# Fitting an antibody Fv to a plant HMA domain

A loop tyrosine was the landmark of this site on an HMA domain-containing protein from a flowering plant (Magnoliopsida). It followed a proline and a leucine, and the surrounding surface was rich in lysine and arginine.

Target sequence: MADMQIVLSGRKIEAQYVEMKVPLYSYGCEKKIKKALLHLKGIHSVQVDYHQQKVTVWGICNREDVLAAVRKKRRAARF

Starting Fv: VH: QVQLVQSGAEVKKPGSSVKVSCKASGYTPTHYFLHWVRQAPGQGLEWIGWIKAKYGMTEYNEKFKGKATITADESTNTAYMELSSLRSEDTAVYYCARNKGDPFFAYWGQGTLVTVSS VL: DIQMTQSPSTLSASVGDRVTITCRSSQSLSDDDGDDDLEWYQQKPGKAPKLLIYKASNLQSGVPARFSGSGSGTEFTLTISSLQPDDFATYYCFQNYNSDLTFGQGTKVEVK

This is the structural model for those sequences.
């Protein structure tokens, strides 16, 4: 049975890893970012790497919605 | 041990631009946010923006978008801030400051006075 | 933006006085661990700011013990237990909670 992608209003929602560069000023930023992202529907896990300034998200999500959520806290975040 | 040394004072006419430098010594450039903060005469401190050169990342206070441009040269450990279309209101001391975790601004440059007058 | 409001704007005091400066933020600066993204800086005329307190209450190395910070959430206090001649300066609170990094407007502590 072939898997189908669901696209709603131009936003693709699928199971994926989303990797972002995120400005993290200190180790304390990790908890703030994890909390903000884990409140999103469909997010299973969040990994934060302070040394690499990297946030990785796994879940059933739209990647643009995930980035937008991070940008509310850190505007310079990007894929 | 880190030292931040800024370029000297500048006197500029309205409408011109200025580029202030901030040279760092004694650190690895890949782990720092380099910030710019201004202080107009008799006024408080205002954050302008930062650069993290390793990742080509910048962030600006909305007030200074279009006014300030922050760049860096990793090979010389030097950050720059260019102010465009100078007006008398841009007269201020401009500080660079470094962020590497906590505390936030443990290291500051000596400041660069930019005076804009006719 | 997180607005940072200090009070008073100017404070006249004598050597030996207990000095208290208040900083209020327009939203909470606390994380779940109770750490607050609030710092205090001292600045003297013609000099760069000097860090005094980070995470609301942690005294920076080399800062005299007469300085202390307290508070959490939206209200923070810098206290100088016994004012010394070297303490006449302007003090700023600063938040690094989100992308919009902001200072309070400053409190000038001057000779009475």
């Amino acid at each position: 049975m072939a898997d189908m992608q669901i696209v709603l209003s131009g936003r693709k929602i699928e199971a994926q890893y989303v990797e972002m560069k995120v400005p993290l000023y200190s180790y304390g930023c990790e908890k703030k970012i994890k909390k903000a992202l884990l409140h999103l529907k469909g997010i299973h896990s969040v990994q934060v790497d302070y040394h690499q300034q990297k946030v990785t998200v796994w879940g059933i999500c739209n990647r643009e919605d995930v980035l937008a959520a991070v940008r509310k806290k850190r505007r310079a975040a990007r894929f | 041990q880190v030292q931040l040394v800024q370029s000297g004072a500048e006197v500029k006419k309205p409408g011109s631009s200025v580029k202030v430098s901030c040279k760092a010594s004694g650190y690895t450039p890949t782990h720092y946010f380099l910030h710019w903060v201004r202080q107009a005469p008799g006024q408080g401190l205002e954050w302008i923006g930062w650069i993290k050169a390793k990742y080509g990342m910048t962030e600006y206070n909305e007030k200074f978008k279009g006014k300030a441009t922050i760049t860096a040269d990793e090979s010389t450990n030097t950050a720059y801030m260019e102010l465009s279309s100078l007006r008398s209101e841009d007269t201020a001391v401009y500080y660079c400051a470094r962020n590497k975790g906590d505390p936030f601004f443990a290291y500051w440059g000596q400041g660069t006075l930019v005076t804009v007058s006719s | 933006d997180i607005q940072m409001t200090q009070s008073p704007s100017t404070l006249s005091a004598s050597v030996g006085d207990r000095v208290t400066i208040t900083c209020r933020s327009s939203q909470s600066l606390s994380d779940d661990d109770g750490d607050d993204d609030l710092e205090w800086y001292q600045q003297k005329p013609g000099k760069a700011p000097k860090l005094l307190i980070y995470k609301a209450s942690n005294l920076q190395s080399g800062v005299p013990a007469r300085f202390s910070g307290s508070g959490s959430g939206t209200e923070f206090t810098l206290t100088i237990s016994s004012l010394q001649p070297d303490d006449f300066a302007t003090y700023y609170c600063f938040q690094n909670y989100n992308s919009d990094l902001t200072f309070g407007q400053g409190t000038k502590v001057e000779v009475k």

Nothing here was measured at the bench: the structures and the effects on binding are all computed predictions. Binder residues are labelled VH or VL and numbered sequentially along each chain, not by an antibody scheme. At each step, a script applied one or more swaps to the best design so far, the incumbent.

## The Tyr25 loop and the neighboring lysines

Step 1 paired VH W50Y with VL Y97D. VH Trp50 had rested against the target's Pro23, Tyr25 and Ala76 and hydrogen-bonded to Tyr25. VL Tyr97 had leaned on target Lys32, its backbone bonding to Lys32 and Arg74. The variant was predicted to bind more strongly than the starting Fv and became the incumbent.

VL Asp97 formed salt bridges with target Lys32 and Lys73, and VL Asp35 gained one with Lys31, while the smaller VH Tyr50 only grazed the tryptophan's former partners. Better charge pairing plausibly outweighed poorer packing, though this step could not separate the swaps.

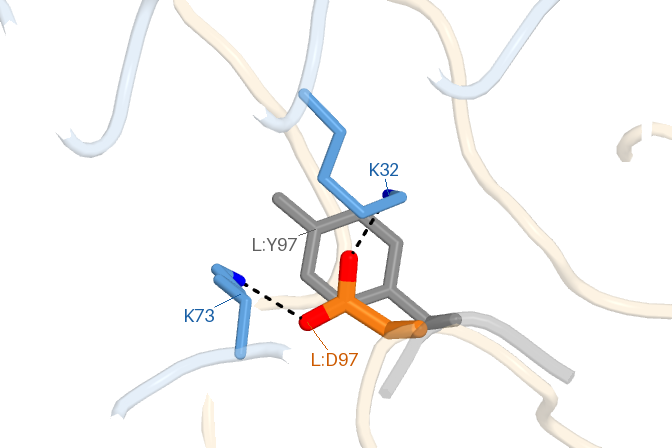
VL Y97D beside target Lys32 and Lys73, with the old side chain gray, the new one orange and the target's residues blue. Here and below, any dashes link polar atoms that lie close in one sampled model; the description keeps to bonds found in a majority of the models.

Step 2 combined VH K52D and VH F104I. The lysine had lain against target Gln53, and the phenylalanine against Tyr25. Relative to the incumbent, the pair made the modelled interaction weaker. No reliable pose emerged, so lost aromatic packing around Tyr25 is only a guess at the cause.

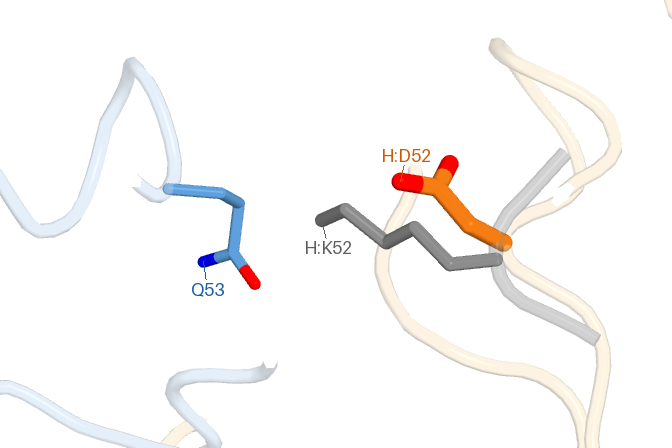
VH K52D near target Gln53, with the variant overlaid on the earlier design's pose.

In step 3, consider VH G101I with VL D37Y. The glycine's backbone had hydrogen-bonded to the target's Tyr25 backbone and to its Tyr50, while the aspartate had paired with Lys32. Together the swaps worsened predicted binding. VH Ile101 met target Tyr27 and Tyr50, and VL Tyr37 met Gly28, but this packing apparently did not repay the lost polar bonds.

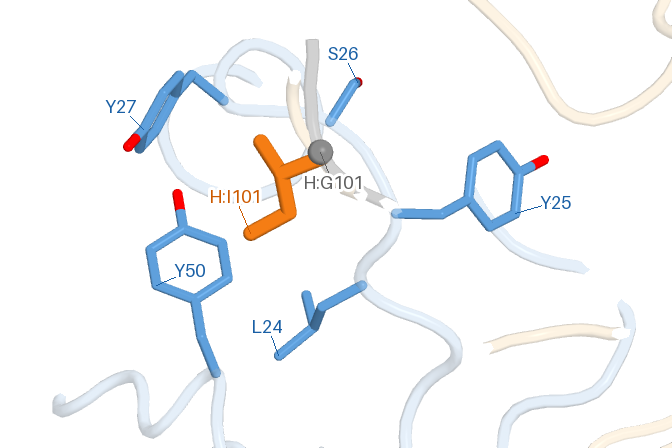
VH G101I among target Leu24, Tyr25, Ser26, Tyr27 and Tyr50.

Step 4 brought VH N99D and VL D31S. The asparagine had only brushed target Tyr25, and the aspartate had made glancing contact with Lys31 and Lys35. The variant was expected to bind far more weakly than the incumbent. It could not be placed with confidence, and such faint original contacts do not explain so large a drop.

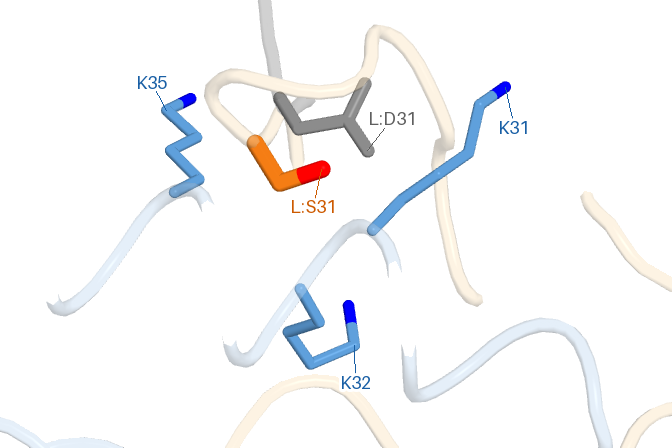
VL D31S near target Lys31, Lys32 and Lys35, with the variant superimposed on the earlier design's pose.

## CDR-H2 along Pro23 and Gln53

Step 5 made the adjacent swaps VH Y55F and VH G56D. The tyrosine had covered target Lys21, Gln52 and Gln53, with a backbone hydrogen bond to Arg78, while the glycine had no lasting partner. Relative to the incumbent, the pair strengthened the predicted interaction, and both swaps were carried forward.

VH Phe55 stayed on the glutamines, its backbone now bonding to target Lys21, and the backbone of VH Asp56 took over Arg78. An acid may have suited these basic surroundings, although no salt bridge appeared and neither swap was tested alone.

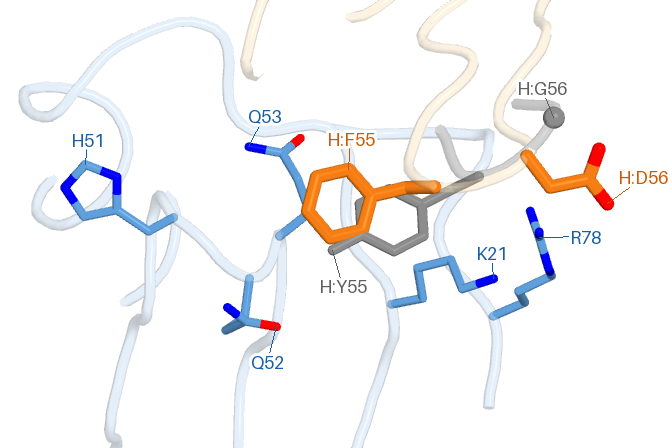
VH Y55F and G56D with target Lys21, His51, Gln52, Gln53 and Arg78.

Step 6 was the reversion VH Y50W, where the tyrosine had scarcely reached target Pro23, Tyr25 and Ala76. This swap improved computed binding and joined the incumbent. The indole again lay on Pro23 and Ala76 and hydrogen-bonded to Tyr25, and the VH Tyr60 backbone regained its bond to target Arg75. The larger ring probably filled space that tyrosine had left open, which suggests that VL Y97D drove the gain in step 1.

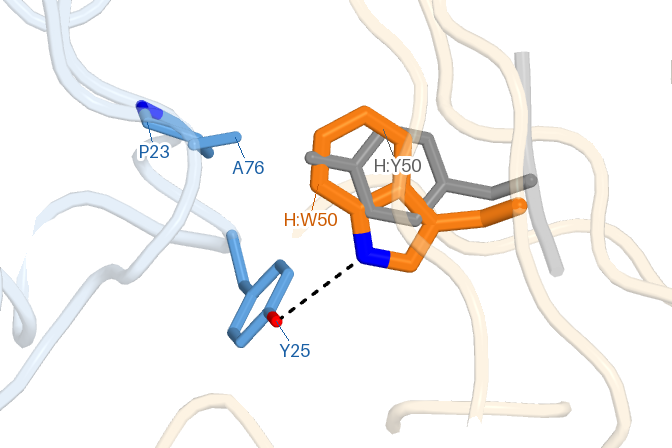
VH Y50W against target Pro23, Tyr25 and Ala76.

## CDR-H1 and the VL loops

Step 7 joined VH F33Y to VL D37Y. The phenylalanine had nestled among target Pro23, Leu24, Tyr25 and Gln53, and the aspartate had a salt bridge to Lys32. The variant was predicted to show far weaker binding than the incumbent.

VH Tyr33 kept its neighbors and added hydrogen bonds to target Gln53 and the Leu24 backbone. VL Tyr37 rested on Gly28 and Lys32 without a charge pair. Elsewhere, VH Met57 left target Gln53 and VL Leu101 left Tyr25, so several losses may have added up.

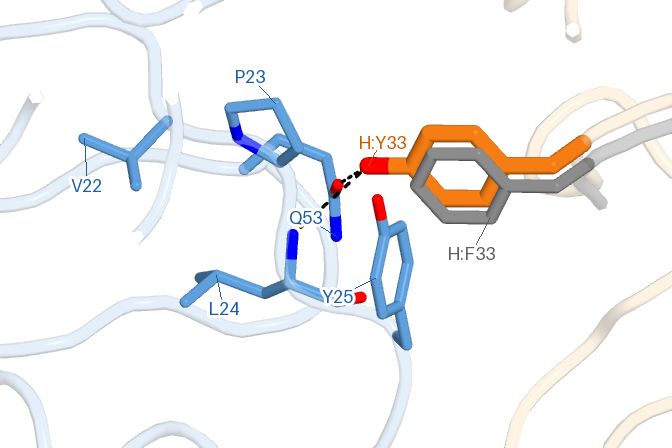
VH F33Y with target Val22, Pro23, Leu24, Tyr25 and Gln53.

Step 8 tried VL S99E alone. The serine had sat against target Arg75, hydrogen-bonding to the main chain at Lys73 and Arg75, and its own backbone had also bonded to that of Lys73. Relative to the incumbent, the swap made the modelled interaction much weaker. VL Glu99 lay along Arg74 and Arg75 and kept the Arg75 backbone bond, but lost hold of Lys73. Despite the nearby positive charge, this spot seemed to need a short side chain that fitted close to the target's backbone.

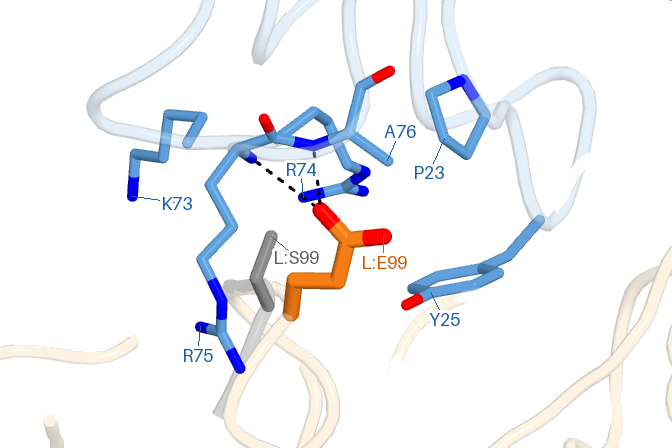
VL S99E beside target Lys73, Arg74, Arg75 and Ala76, with Pro23 and Tyr25 also drawn.

For step 9, consider the reversion VL D97Y. The aspartate had bridged target Lys32 and Lys73, with a backbone bond to Arg74. The swap sharply worsened predicted binding. Tyrosine retained the backbone bond and leaned on Lys32, but could form no salt bridge. As a single swap, this was good evidence that the carboxylate between those lysines mattered.

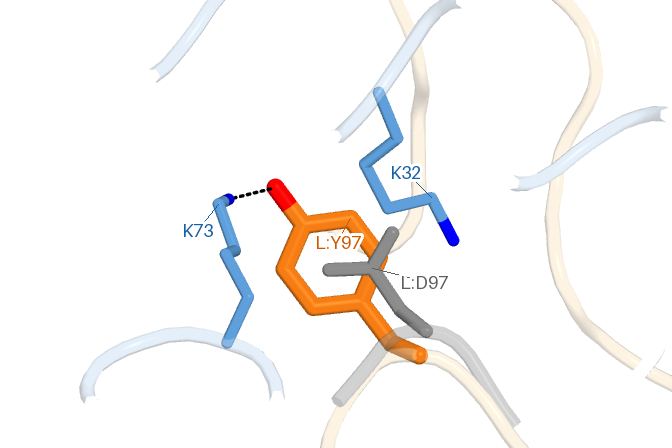
VL D97Y with target Lys32 and Lys73.

Step 10 applied VL D97Y and VL S99E together, replacing the acid between target Lys32 and Lys73 and the serine on the Lys73 and Arg75 backbone. The variant was expected to bind much more weakly than the incumbent. VL Glu99 now formed a salt bridge with Arg75, and VL Tyr97 contacted Lys32, but neither held Lys73. Moving the negative charge along the loop apparently could not replace the original geometry.

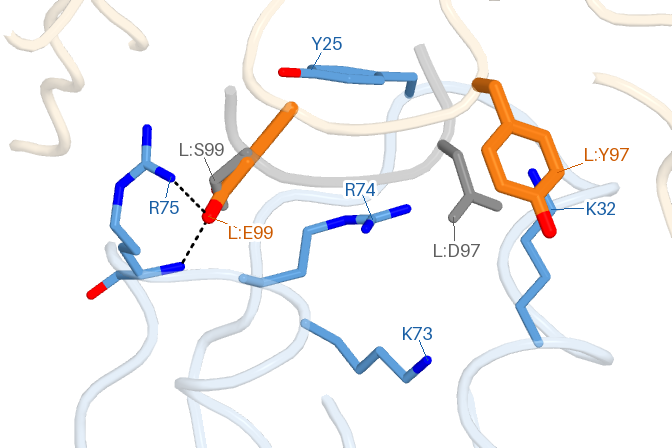
VL D97Y and S99E with target Tyr25, Lys32, Lys73, Arg74 and Arg75.

Step 11 isolated VL D37Y, at the aspartate paired with target Lys32. Relative to the incumbent, it weakened the computed interaction. The ring lay against Lys32, and new contacts appeared elsewhere, including VH Trp50 with target Tyr25 and VH His31 with His51. The salt bridge was probably worth more than this extra packing.

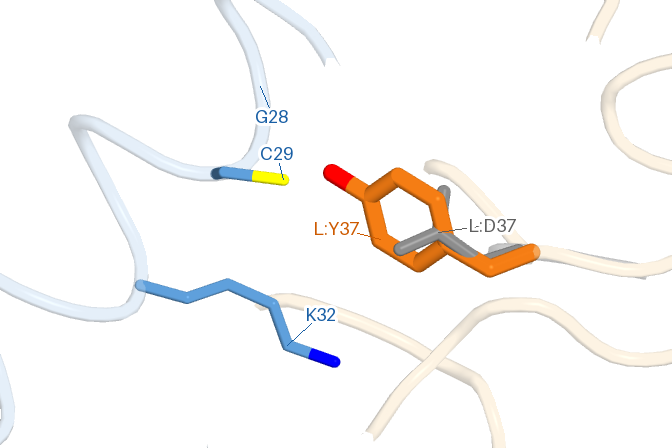
VL D37Y near target Gly28, Cys29 and Lys32.

## CDR-H2 at Lys21

Step 12 concerned VH M57L, where methionine had stretched across target Lys21, Pro23 and Gln53. This swap reduced predicted binding. Leucine reached only Pro23, presumably because its shorter, branched side chain could not follow the surface as flexible methionine did.

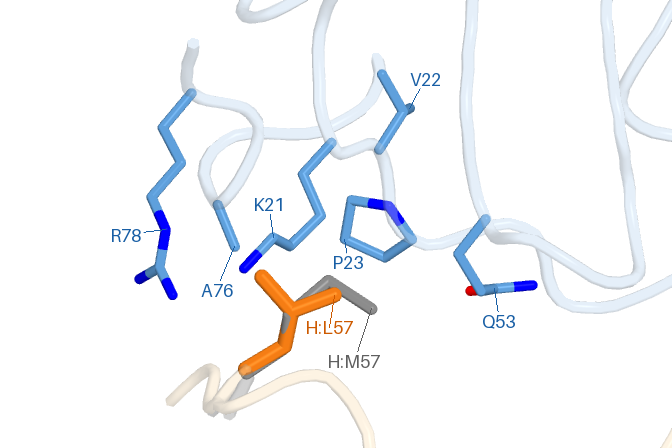
VH M57L with target residues including Lys21, Pro23 and Gln53.

Step 13 was VH F55D. In the incumbent, the ring had rested on target Gln52 and Gln53, with the backbone bonded to Arg78. The variant was predicted to bind on par with the incumbent, which stayed in place. VH Asp55 touched Lys21 and Gln53 and made a salt bridge to Lys21. Here a charge pair seemed a fair exchange for aromatic packing.

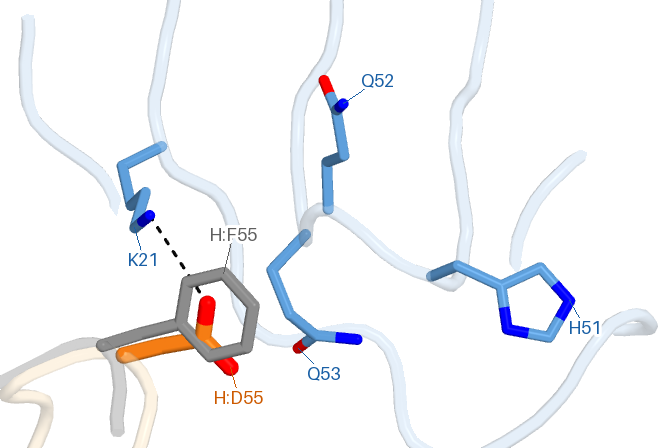
VH F55D beside target Lys21, His51, Gln52 and Gln53.

## Around Lys32, Arg75 and the central loop

Step 14 combined VL D37Y, at the partner of target Lys32, with VL S99E, at the serine bonded to the Lys73 and Arg75 backbone. Relative to the incumbent, the pair made the predicted interaction far weaker. VL Tyr37 touched only Gly28, and VL Glu99 bridged to Arg75 but released Lys73. The backbone bonds from VH Asp56 to target Arg78 and from VH Tyr60 to Arg75 also vanished, hinting that the disturbance spread to VH.

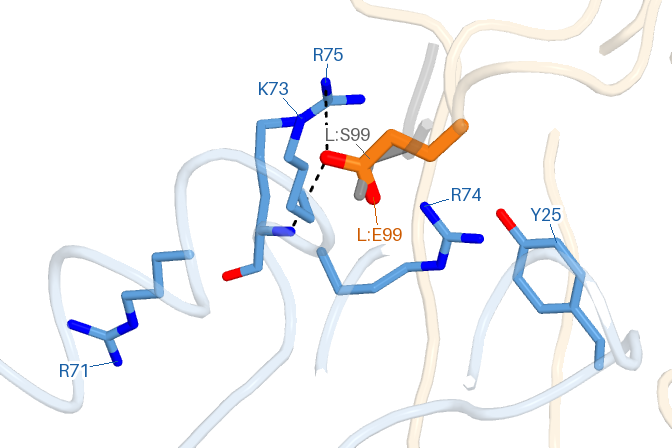
VL S99E with target Tyr25, Arg71, Lys73, Arg74 and Arg75.

In step 15, consider VH M57L with VL S99E. The methionine had spanned target Lys21, Pro23 and Gln53, and the serine had held the main chain at Lys73 and Arg75. The combination greatly worsened computed binding. Its pose was too uncertain to interpret, but the result agreed with each swap's showing on its own.

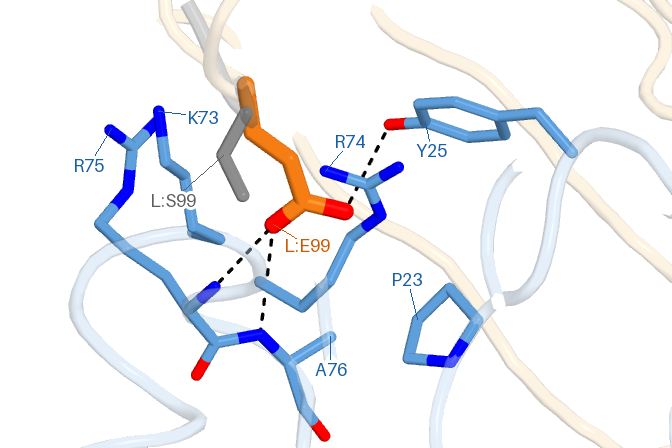
VL S99E near target Pro23, Tyr25 and the stretch from Lys73 to Ala76.

Step 16 paired VL D37Y with VL D100E. These aspartates had formed salt bridges with target Lys32 and Arg75, respectively. The variant was expected to show weaker binding than the incumbent.

VL Glu100 preserved the Arg75 bridge, and VH Glu62 gained one too. VL Tyr37 lay on target Gly28 and Lys32 and bonded to the Gly28 backbone. Losing the Lys32 charge pair could account for the result, leaving the effect of D100E itself unresolved.

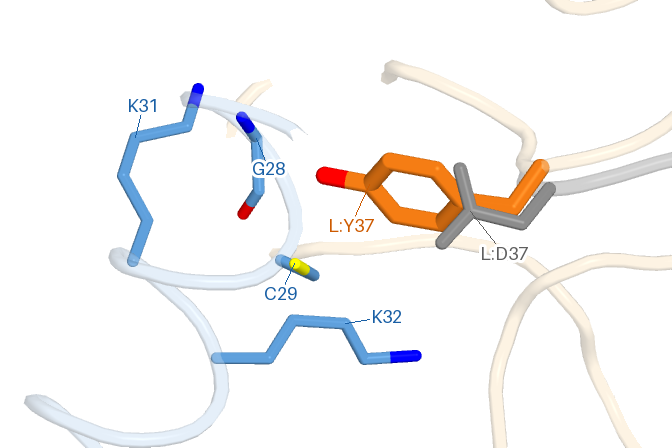
VL D37Y with target Gly28, Cys29, Lys31 and Lys32.

Step 17 tested VH F33Y alone, at the ring surrounded by target Pro23, Leu24, Tyr25 and Gln53. Relative to the incumbent, the swap made the modelled interaction weaker. The tyrosine again bonded to Gln53 and the Leu24 backbone, and VL Leu101 again lost target Tyr25. A hydroxyl must shed water to enter an interface, and that cost, or a small shift in packing, may have exceeded the value of its new bonds.

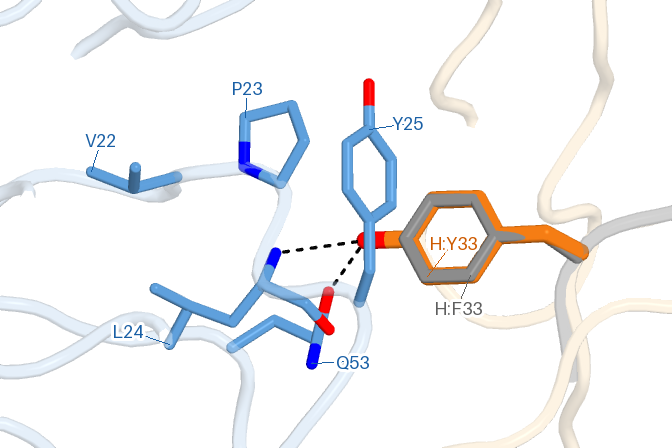
VH F33Y among target Val22, Pro23, Leu24, Tyr25 and Gln53.

For step 18, take VL N96I with VL S99E. The asparagine had only skimmed target Tyr25 and Arg74, while the serine had bonded to the Lys73 and Arg75 backbone. These swaps lowered predicted binding steeply. VL Ile96 hardly reached Tyr25, and VL Glu99 paired with Arg75, while VL Asp97 lost its links to Lys73 and Arg74. S99E had been very costly alone, so the isoleucine's share could not be judged.

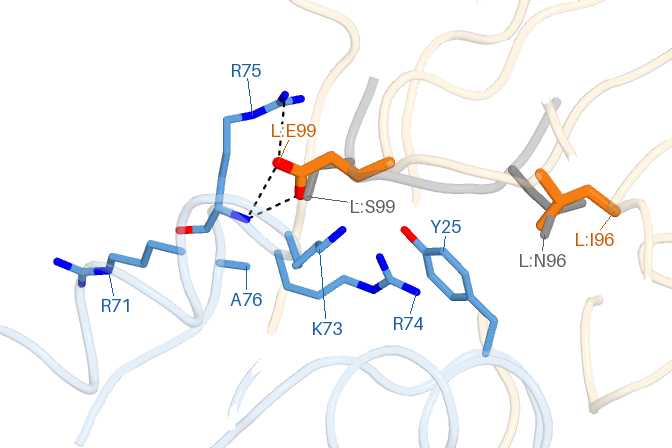
VL N96I and S99E with target Tyr25, Arg71 and Lys73 through Ala76.

## The whole interface

The best design overall was the incumbent from step 6, which differed from the start by VH Y55F, VH G56D and VL Y97D. It was predicted to bind far better than the starting Fv, with moderate confidence in the modelled interface.

Final Fv: VH: QVQLVQSGAEVKKPGSSVKVSCKASGYTPTHYFLHWVRQAPGQGLEWIGWIKAKFDMTEYNEKFKGKATITADESTNTAYMELSSLRSEDTAVYYCARNKGDPFFAYWGQGTLVTVSS VL: DIQMTQSPSTLSASVGDRVTITCRSSQSLSDDDGDDDLEWYQQKPGKAPKLLIYKASNLQSGVPARFSGSGSGTEFTLTISSLQPDDFATYYCFQNDNSDLTFGQGTKVEVK

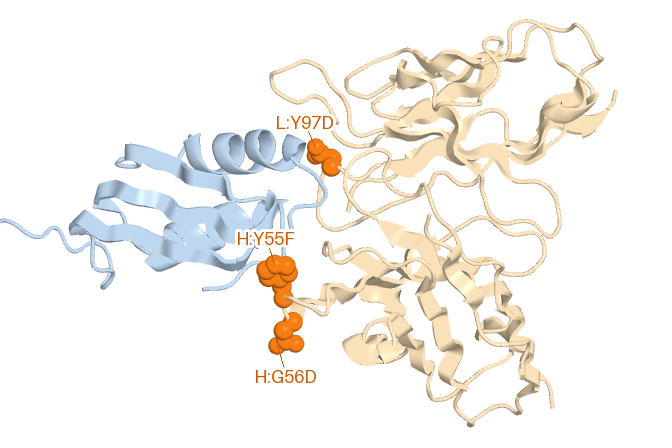
The final complex, with the target pale blue, the binder pale orange and the side chains that differ from the start as orange spheres.

Around the target's Pro23 and Tyr25, the predictions favored a largely nonpolar cradle: phenylalanine over tyrosine at VH 33, tryptophan over tyrosine at VH 50, and methionine over leucine at VH 57. VH Phe104, VL Leu101 and the backbone of VH Gly101 also held Tyr25, though none was tested alone. Near target Lys21 and Gln53, VH 55 accepted either phenylalanine or aspartate beside VH Asp56.

Facing the basic residues, they favored well-placed acids, most clearly VL Asp97 between target Lys32 and Lys73 and VL Asp37 at Lys32. VL Asp33 and Asp35 paired with target Lys31, and VL Asp100 and VH Glu59 with Arg75. At VL 99, however, the preference was for a small serine bonded to the target's backbone. The predictions argued against glutamate there, against trading the Lys32 salt bridges for tyrosine packing, and against assuming that an added hydrogen bond or charge pair is a gain without checking what it displaced.